# Tuning a minibinder against a Xanthomonas tyrosine phosphatase family protein

The target, a protein tyrosine phosphatase family protein from Xanthomonas (possibly one domain of it): MPGSTSCKRAHHRVTSTTNHPLLSFERLRMHTATLFAPGLYSSGQPSVDDLAALAAIGVRSIINLRGADEDSGYDGAHEAARLGMRYMTLPIVGPDAVTAENAARLAHAIQHARTDGDVLVHCASGNRVGALIALERGLHGDSPAQAIALGRAAGLTTLEPCVVQLLNP

The starting design, a 76-residue minibinder: MSRYERVAKEIRSSKELSDDDKDAALWLAMQFVKKTGSEDLPNLLEYAREFFESGESSGFPDPEAIIDFFEKVLGR

A model of the two together, with the target as the first chain:
Amino acid sequence: MPGSTSCKRAHHRVTSTTNHPLLSFERLRMHTATLFAPGLYSSGQPSVDDLAALAAIGVRSIINLRGADEDSGYDGAHEAARLGMRYMTLPIVGPDAVTAENAARLAHAIQHARTDGDVLVHCASGNRVGALIALERGLHGDSPAQAIALGRAAGLTTLEPCVVQLLNP
Amino acid sequence: MSRYERVAKEIRSSKELSDDDKDAALWLAMQFVKKTGSEDLPNLLEYAREFFESGESSGFPDPEAIIDFFEKVLGR
């Protein structure tokens, strides 16, 4: 019985060493961030240690969707700069900010940011990130089901009904 | 301040709701106003219950947190 004797190899309990489904791009996770597309990570609010880990794996830009009144307990722009990463905010506050215009703004910000390396997009939990990612894809040719699946991979949760309604007015 | 704006302020300032649940609660309140053309918020609780019973709320880990919040704020 292989049990937990090789805990370091598993990182997650009992697995075969030749096949690690957790290493697929959909399942690649840093402690608090999810790789949801090539070079693109999503997360909730990263800690300072999370920012350092992201920089170490090649993230060069942080896009923060939180509003000014969402206190994170530290200066994100200062910490990102200290770690050699670019930092921008694109506040998405409340469900009425989940719009085609803001989805396009995020897509544009991602396109510019990714010229120098990988990109983290975050909010408090990832929910708003997933919502805008889904909305952008659904407005640009993906079926609603495909759009929602990518949104969920990027962190979409309780804003899913909002996105579904916007994709099926 | 309208009754909707007072409820929205309560939602935003809640220490009991997660950020995800705040977004959901705000969205439900906005949908109610759009559907009824009214800010008759005593009926918002009924609207939220119907929404969660309809099955349209996939992805909600704790619908009861939102219902409990509306029960408290609307002064049942």

The site included the target's loop residues Ala124, Ser125, Thr157 and Thr158, with helical residues such as Pro95, Asn127, Leu159 and Pro161. The binder met it mainly through helix 2, helped by helix 3 and the following loop. All structures and binding effects here came from computation, not experiment.

## Round 1: Phe60Leu

The binder's loop residue Phe60 rested against the target's Thr158 and Pro161. Replacing it with leucine was predicted to impair binding severely, and no reliable complex emerged. Aromatic rings stack well against proline, and a smaller, branched side chain probably could not cover the same surface.

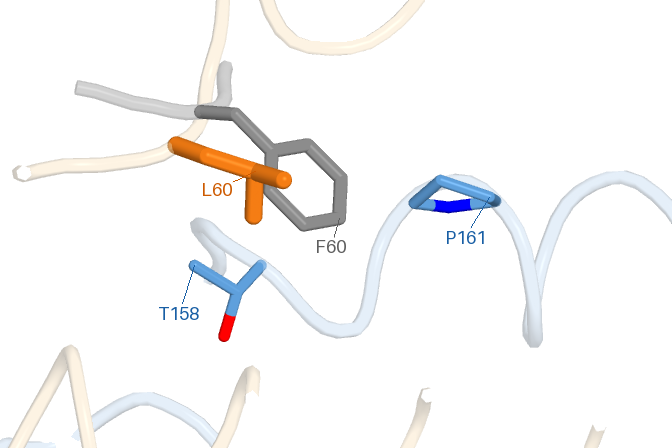
Phe60Leu beside Thr158 and Pro161, with the old side chain gray, the new one orange and target residues blue. Each close-up shows one of several predicted models, with close polar atoms joined by dashes; the description keeps to bonds found in a majority of the models.

## Round 2: Glu39Leu

Glu39, in a binder loop, had no lasting contact with the target. Leucine here was predicted to impair binding greatly, leaving the binder's placement uncertain. The contacts did not explain this, though the loop may have needed a polar residue to hold its shape.

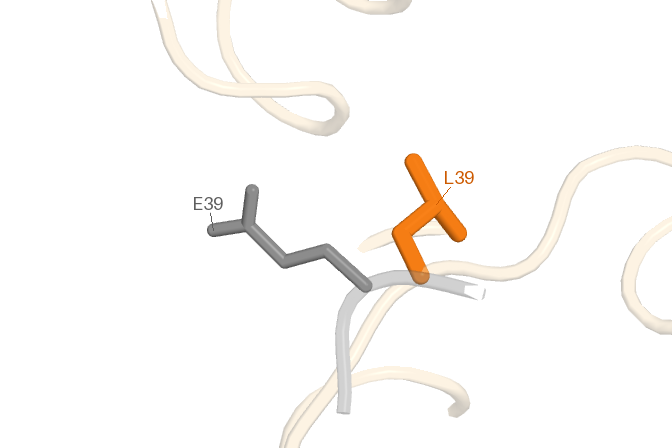
Glu39Leu overlaid on the earlier pose, with no target residue close enough to draw.

## Round 3: Glu64Gln

Glu64, on the binder's helix 4, likewise made no steady target contact. Glutamine was predicted to improve binding, and this variant became the current lead. The new residue also stayed clear of the target, so any benefit of removing the charge was presumably indirect.

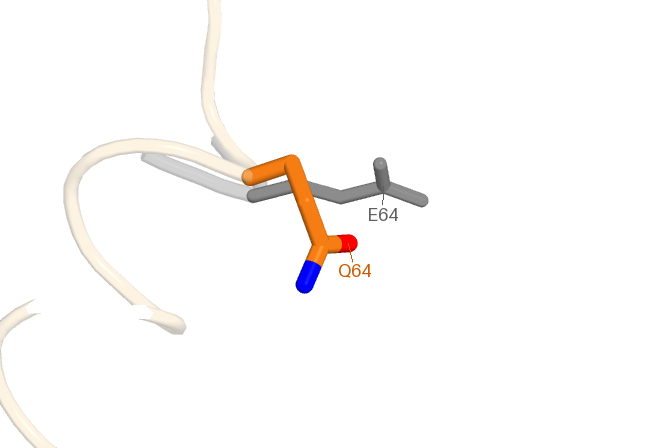
Glu64Gln, with no target residue near enough to show.

## Round 4: Ala24Ser

The methyl group of the binder's Ala24, on helix 2, lay against the target's Thr158. A large impairment of binding was predicted for serine, with no dependable docking. Serine adds only a hydroxyl, which suggested that this spot had little room to spare.

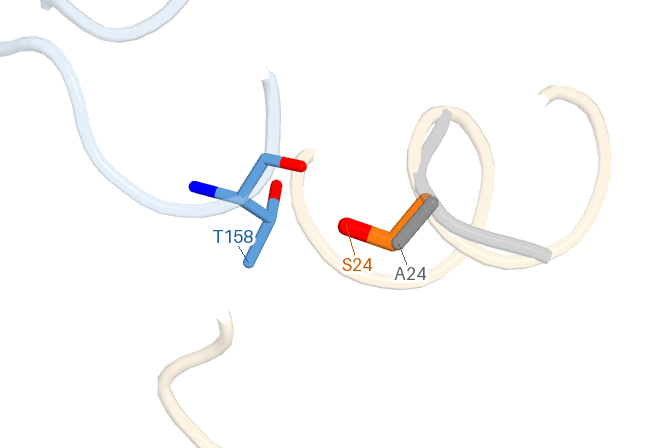
Ala24Ser overlaid on the earlier pose, beside the target's Thr158.

## Round 5: Leu28Tyr/Phe60Ile

On the binder, Leu28 of helix 2 had no regular target partner, while Phe60 touched the target's Thr158 and Pro161. Together, the substitutions were predicted to impair binding sharply, and the complex could not be placed with confidence. Losing the ring at position 60 was a plausible cause, given round 1, but Tyr28 could also have contributed.

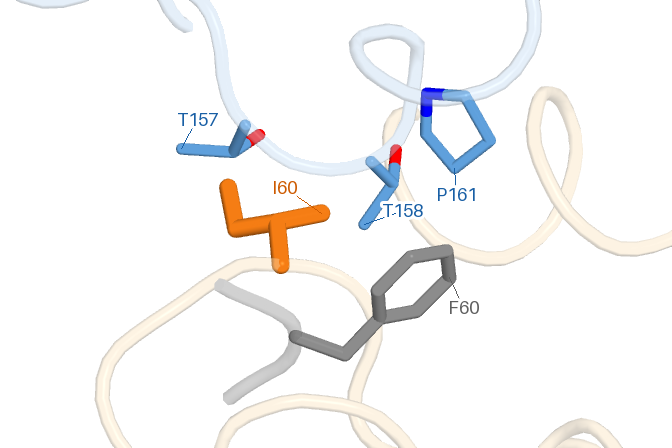
Phe60Ile overlaid on the earlier pose, near the target's Thr157, Thr158 and Pro161.

## Round 6: Asp23Glu

Asp23, on the binder's helix 2, leaned on the target's Leu159. Lengthening it to glutamate was predicted to impair binding badly, and no clear arrangement was found. Because the charge was preserved, the extra length seemed the likelier problem.

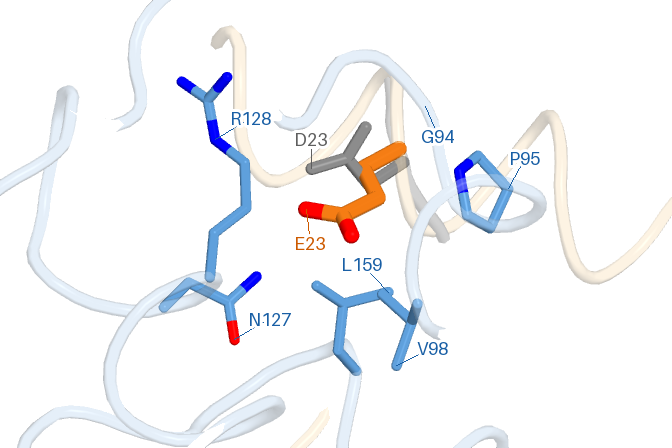
Asp23Glu overlaid on the earlier pose, among target residues including Pro95, Asn127, Arg128 and Leu159.

## Round 7: Asp20Glu

The binder's Asp20, also on helix 2, hydrogen-bonded to the target's Ser125 and Thr157 and the backbone at Thr158, and nestled against Asn127 and Thr158. With glutamate, the prediction was a steep impairment of binding and no trustworthy complex. Hydrogen bonds depend on distance and angle, so an added methylene probably pushed the carboxylate out of register.

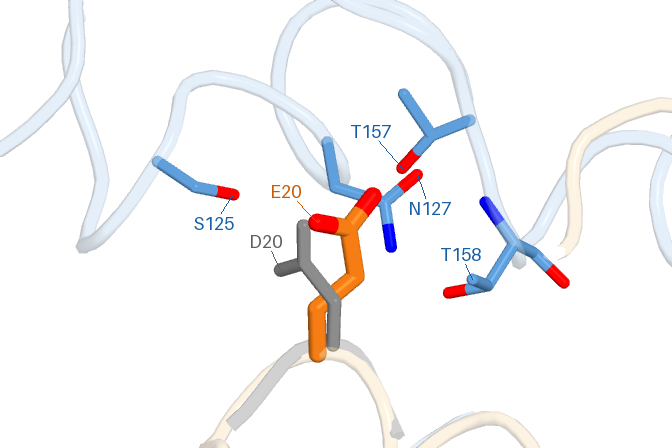
Asp20Glu overlaid on the earlier pose, with the target's Ser125, Asn127, Thr157 and Thr158.

## Round 8: Asp23Leu

The current lead still had Asp23 against the target's Leu159. Leucine was predicted to impair binding heavily, again without a settled docking. A hydrophobic partner might seem to suit Leu159, but the target's polar Asn127 and Arg128 were also nearby. Taken with round 6, this suggested a need for a short, polar side chain.

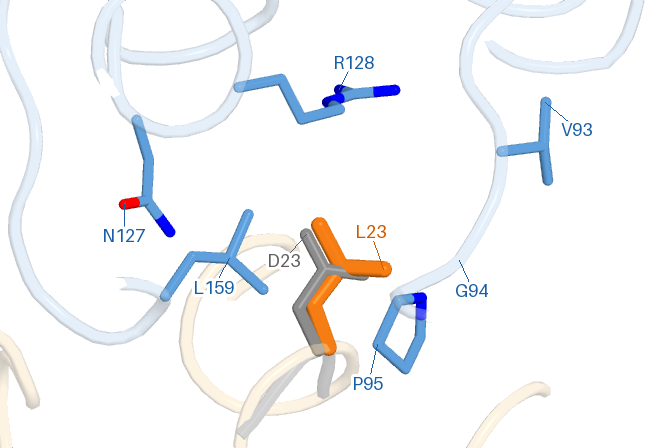
Asp23Leu overlaid on the earlier pose, among target residues including Pro95, Asn127, Arg128 and Leu159.

## Round 9: Asp20Leu

This substitution removed the binder carboxylate held by the target's Ser125, Thr157 and Thr158. Predicted binding was greatly impaired, and the binder's position became unreliable. Leucine branches like aspartate but cannot accept hydrogen bonds through its side chain, so it likely left those polar groups unsatisfied.

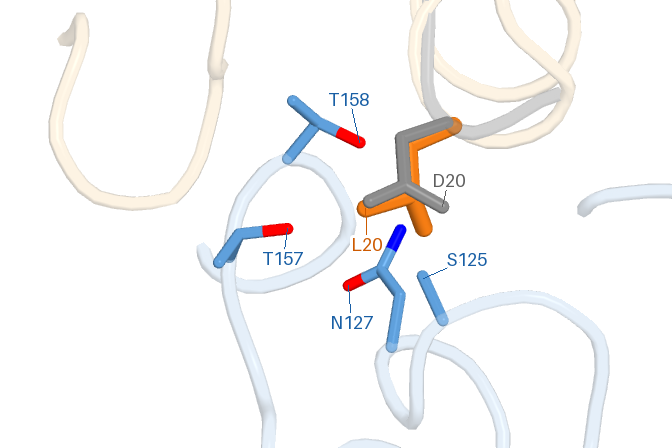
Asp20Leu overlaid on the earlier pose, facing the target's Ser125, Asn127, Thr157 and Thr158.

## Round 10: Phe52Leu

Phe52, on the binder's helix 3, did not consistently touch the target. Leucine was predicted to improve binding and joined Gln64 in the current lead. It made no steady target contact either, so the interface offered no explanation, although the binder's own packing may have shifted.

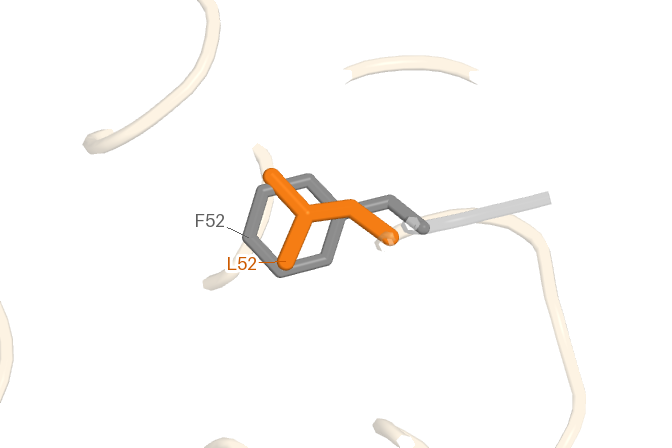
Phe52Leu, with no target residue within drawing range.

## Round 11: Ala24Gly

Glycine removed the methyl group that the binder's Ala24 set against the target's Thr158. The change was predicted to improve binding and was carried forward.

Gly24 formed a backbone hydrogen bond with Thr158. The binder's Asp23 now touched and hydrogen-bonded to the target's Asn127, while its Asp20 traded packing against Asn127 and Thr158 for packing against Thr157. The binder's Asp19 also no longer sat close to the target's like-charged Glu70. Glycine usually destabilizes a helix, but here it probably let helix 2 settle more snugly, consistent with the result for the larger serine.

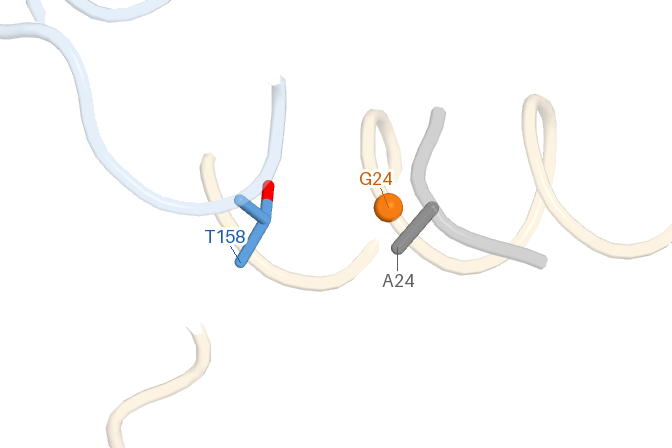
Ala24Gly next to the target's Thr158.

## Round 12: Arg12Trp

Arg12, on the binder's helix 1, only grazed the target's Gly94. Tryptophan was predicted to impair binding drastically, yielding no convincing complex. So faint a contact explained little, though the rigid ring may have crowded the site, or the charge may have mattered near the target's Glu70.

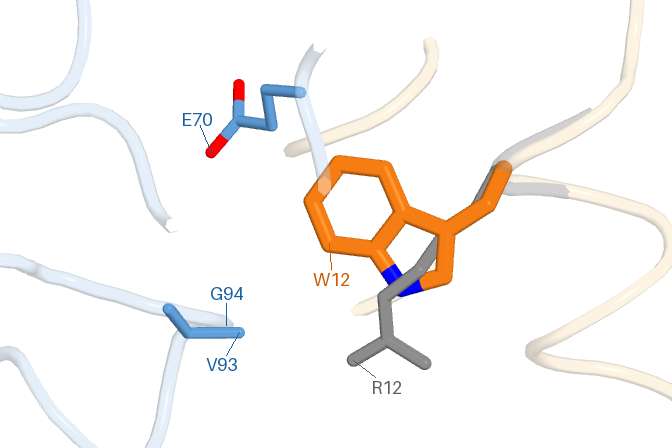
Arg12Trp overlaid on the earlier pose, near the target's Glu70, Val93 and Gly94.

## Round 13: Phe60Gln

The binder's Phe60 still covered the target's Thr158 and Pro161. For glutamine, the prediction was strongly impaired binding. A complex did form in the model, but Gln60 had no steady hold on the target, and packing against the target's Asn127 passed from the binder's Asp23 to Asp20. Like leucine and isoleucine, glutamine lacks the broad, flat face that this patch appeared to favor.

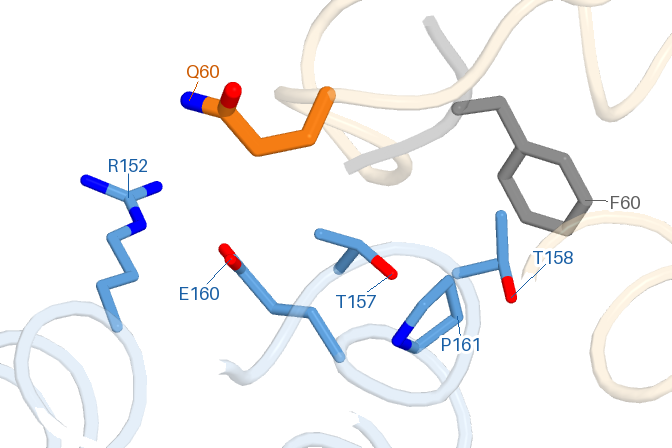
Phe60Gln with the target's Arg152, Thr157, Thr158, Glu160 and Pro161.

## Round 14: Ala48Ile/Glu50Gln

Neither Ala48 nor Glu50, both on the binder's helix 3, had a persistent target contact. The pair of substitutions was predicted to improve binding and entered the current lead. Neither new residue engaged the target, and the binder's Asp23 stopped packing against the target's Asn127 while keeping its hydrogen bond. These contacts did not account for the gain, and neither substitution could be credited alone.

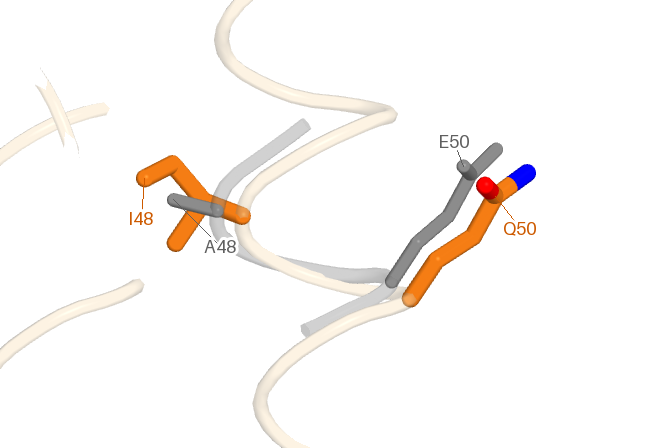
Ala48Ile/Glu50Gln, with no target residue close enough to appear.

## Round 15: Asp20Arg/Gly59Glu

The binder's Asp20 hydrogen-bonded to the target's Ser125, Thr157 and Thr158, and its loop residue Gly59 bonded backbone to backbone with Thr158. Changing both was predicted to impair binding profoundly, leaving no well-defined complex. Long, positive arginine probably misfitted the aspartate's niche, and glutamate may have strained the loop, but their effects could not be separated.

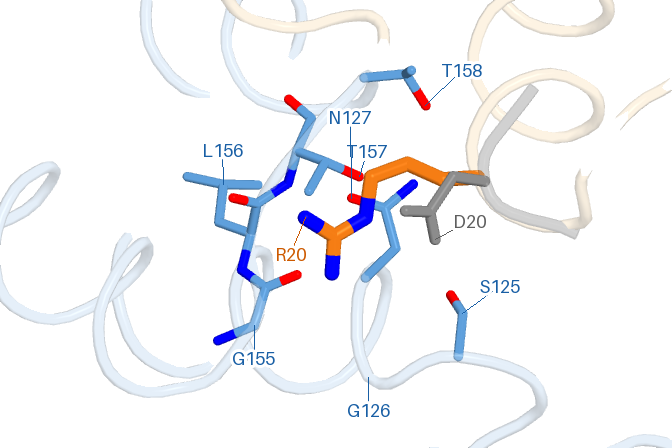
Asp20Arg overlaid on the earlier pose, among target residues including Ser125, Asn127, Thr157 and Thr158.

## The final design

The best design came from round 14 and carried Ala24Gly/Ala48Ile/Glu50Gln/Phe52Leu/Glu64Gln. It was predicted to improve binding greatly over the start, with a confidently modelled interface.

Its sequence: MSRYERVAKEIRSSKELSDDDKDGALWLAMQFVKKTGSEDLPNLLEYIRQFLESGESSGFPDPQAIIDFFEKVLGR

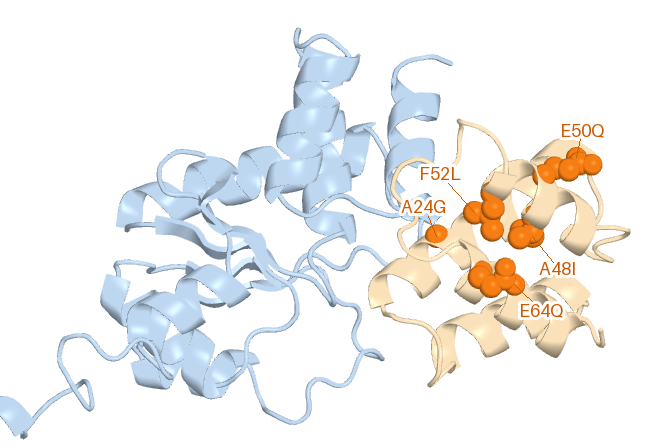
The final complex, with the target pale blue, the binder pale orange and side chains that differ from the start as orange spheres.

## What this target wants

The predictions favored short residues where the binder's helix 2 met the target: Asp20 bonding to Ser125, Thr157 and Thr158, Asp23 between Asn127 and Leu159, and Gly24 against Thr158. They also favored aromatic Phe60 over the target's Thr158 and Pro161.

Other binder contacts were never varied alone. Leu26, Trp27, Met30 and Phe51 supplied hydrophobic surface around the target's Pro95 and Pro161, while Gln31, Ser58 and the Gly59 backbone hydrogen-bonded to the target's Gln165, Glu160 and Thr158, respectively.

The predictions argued against lengthening either aspartate or making it hydrophobic, enlarging position 24, removing the ring at 60, or placing tryptophan at 12 or leucine at 39. They favored preserving this closely fitted center while exploring helices 3 and 4 at positions that did not touch the target.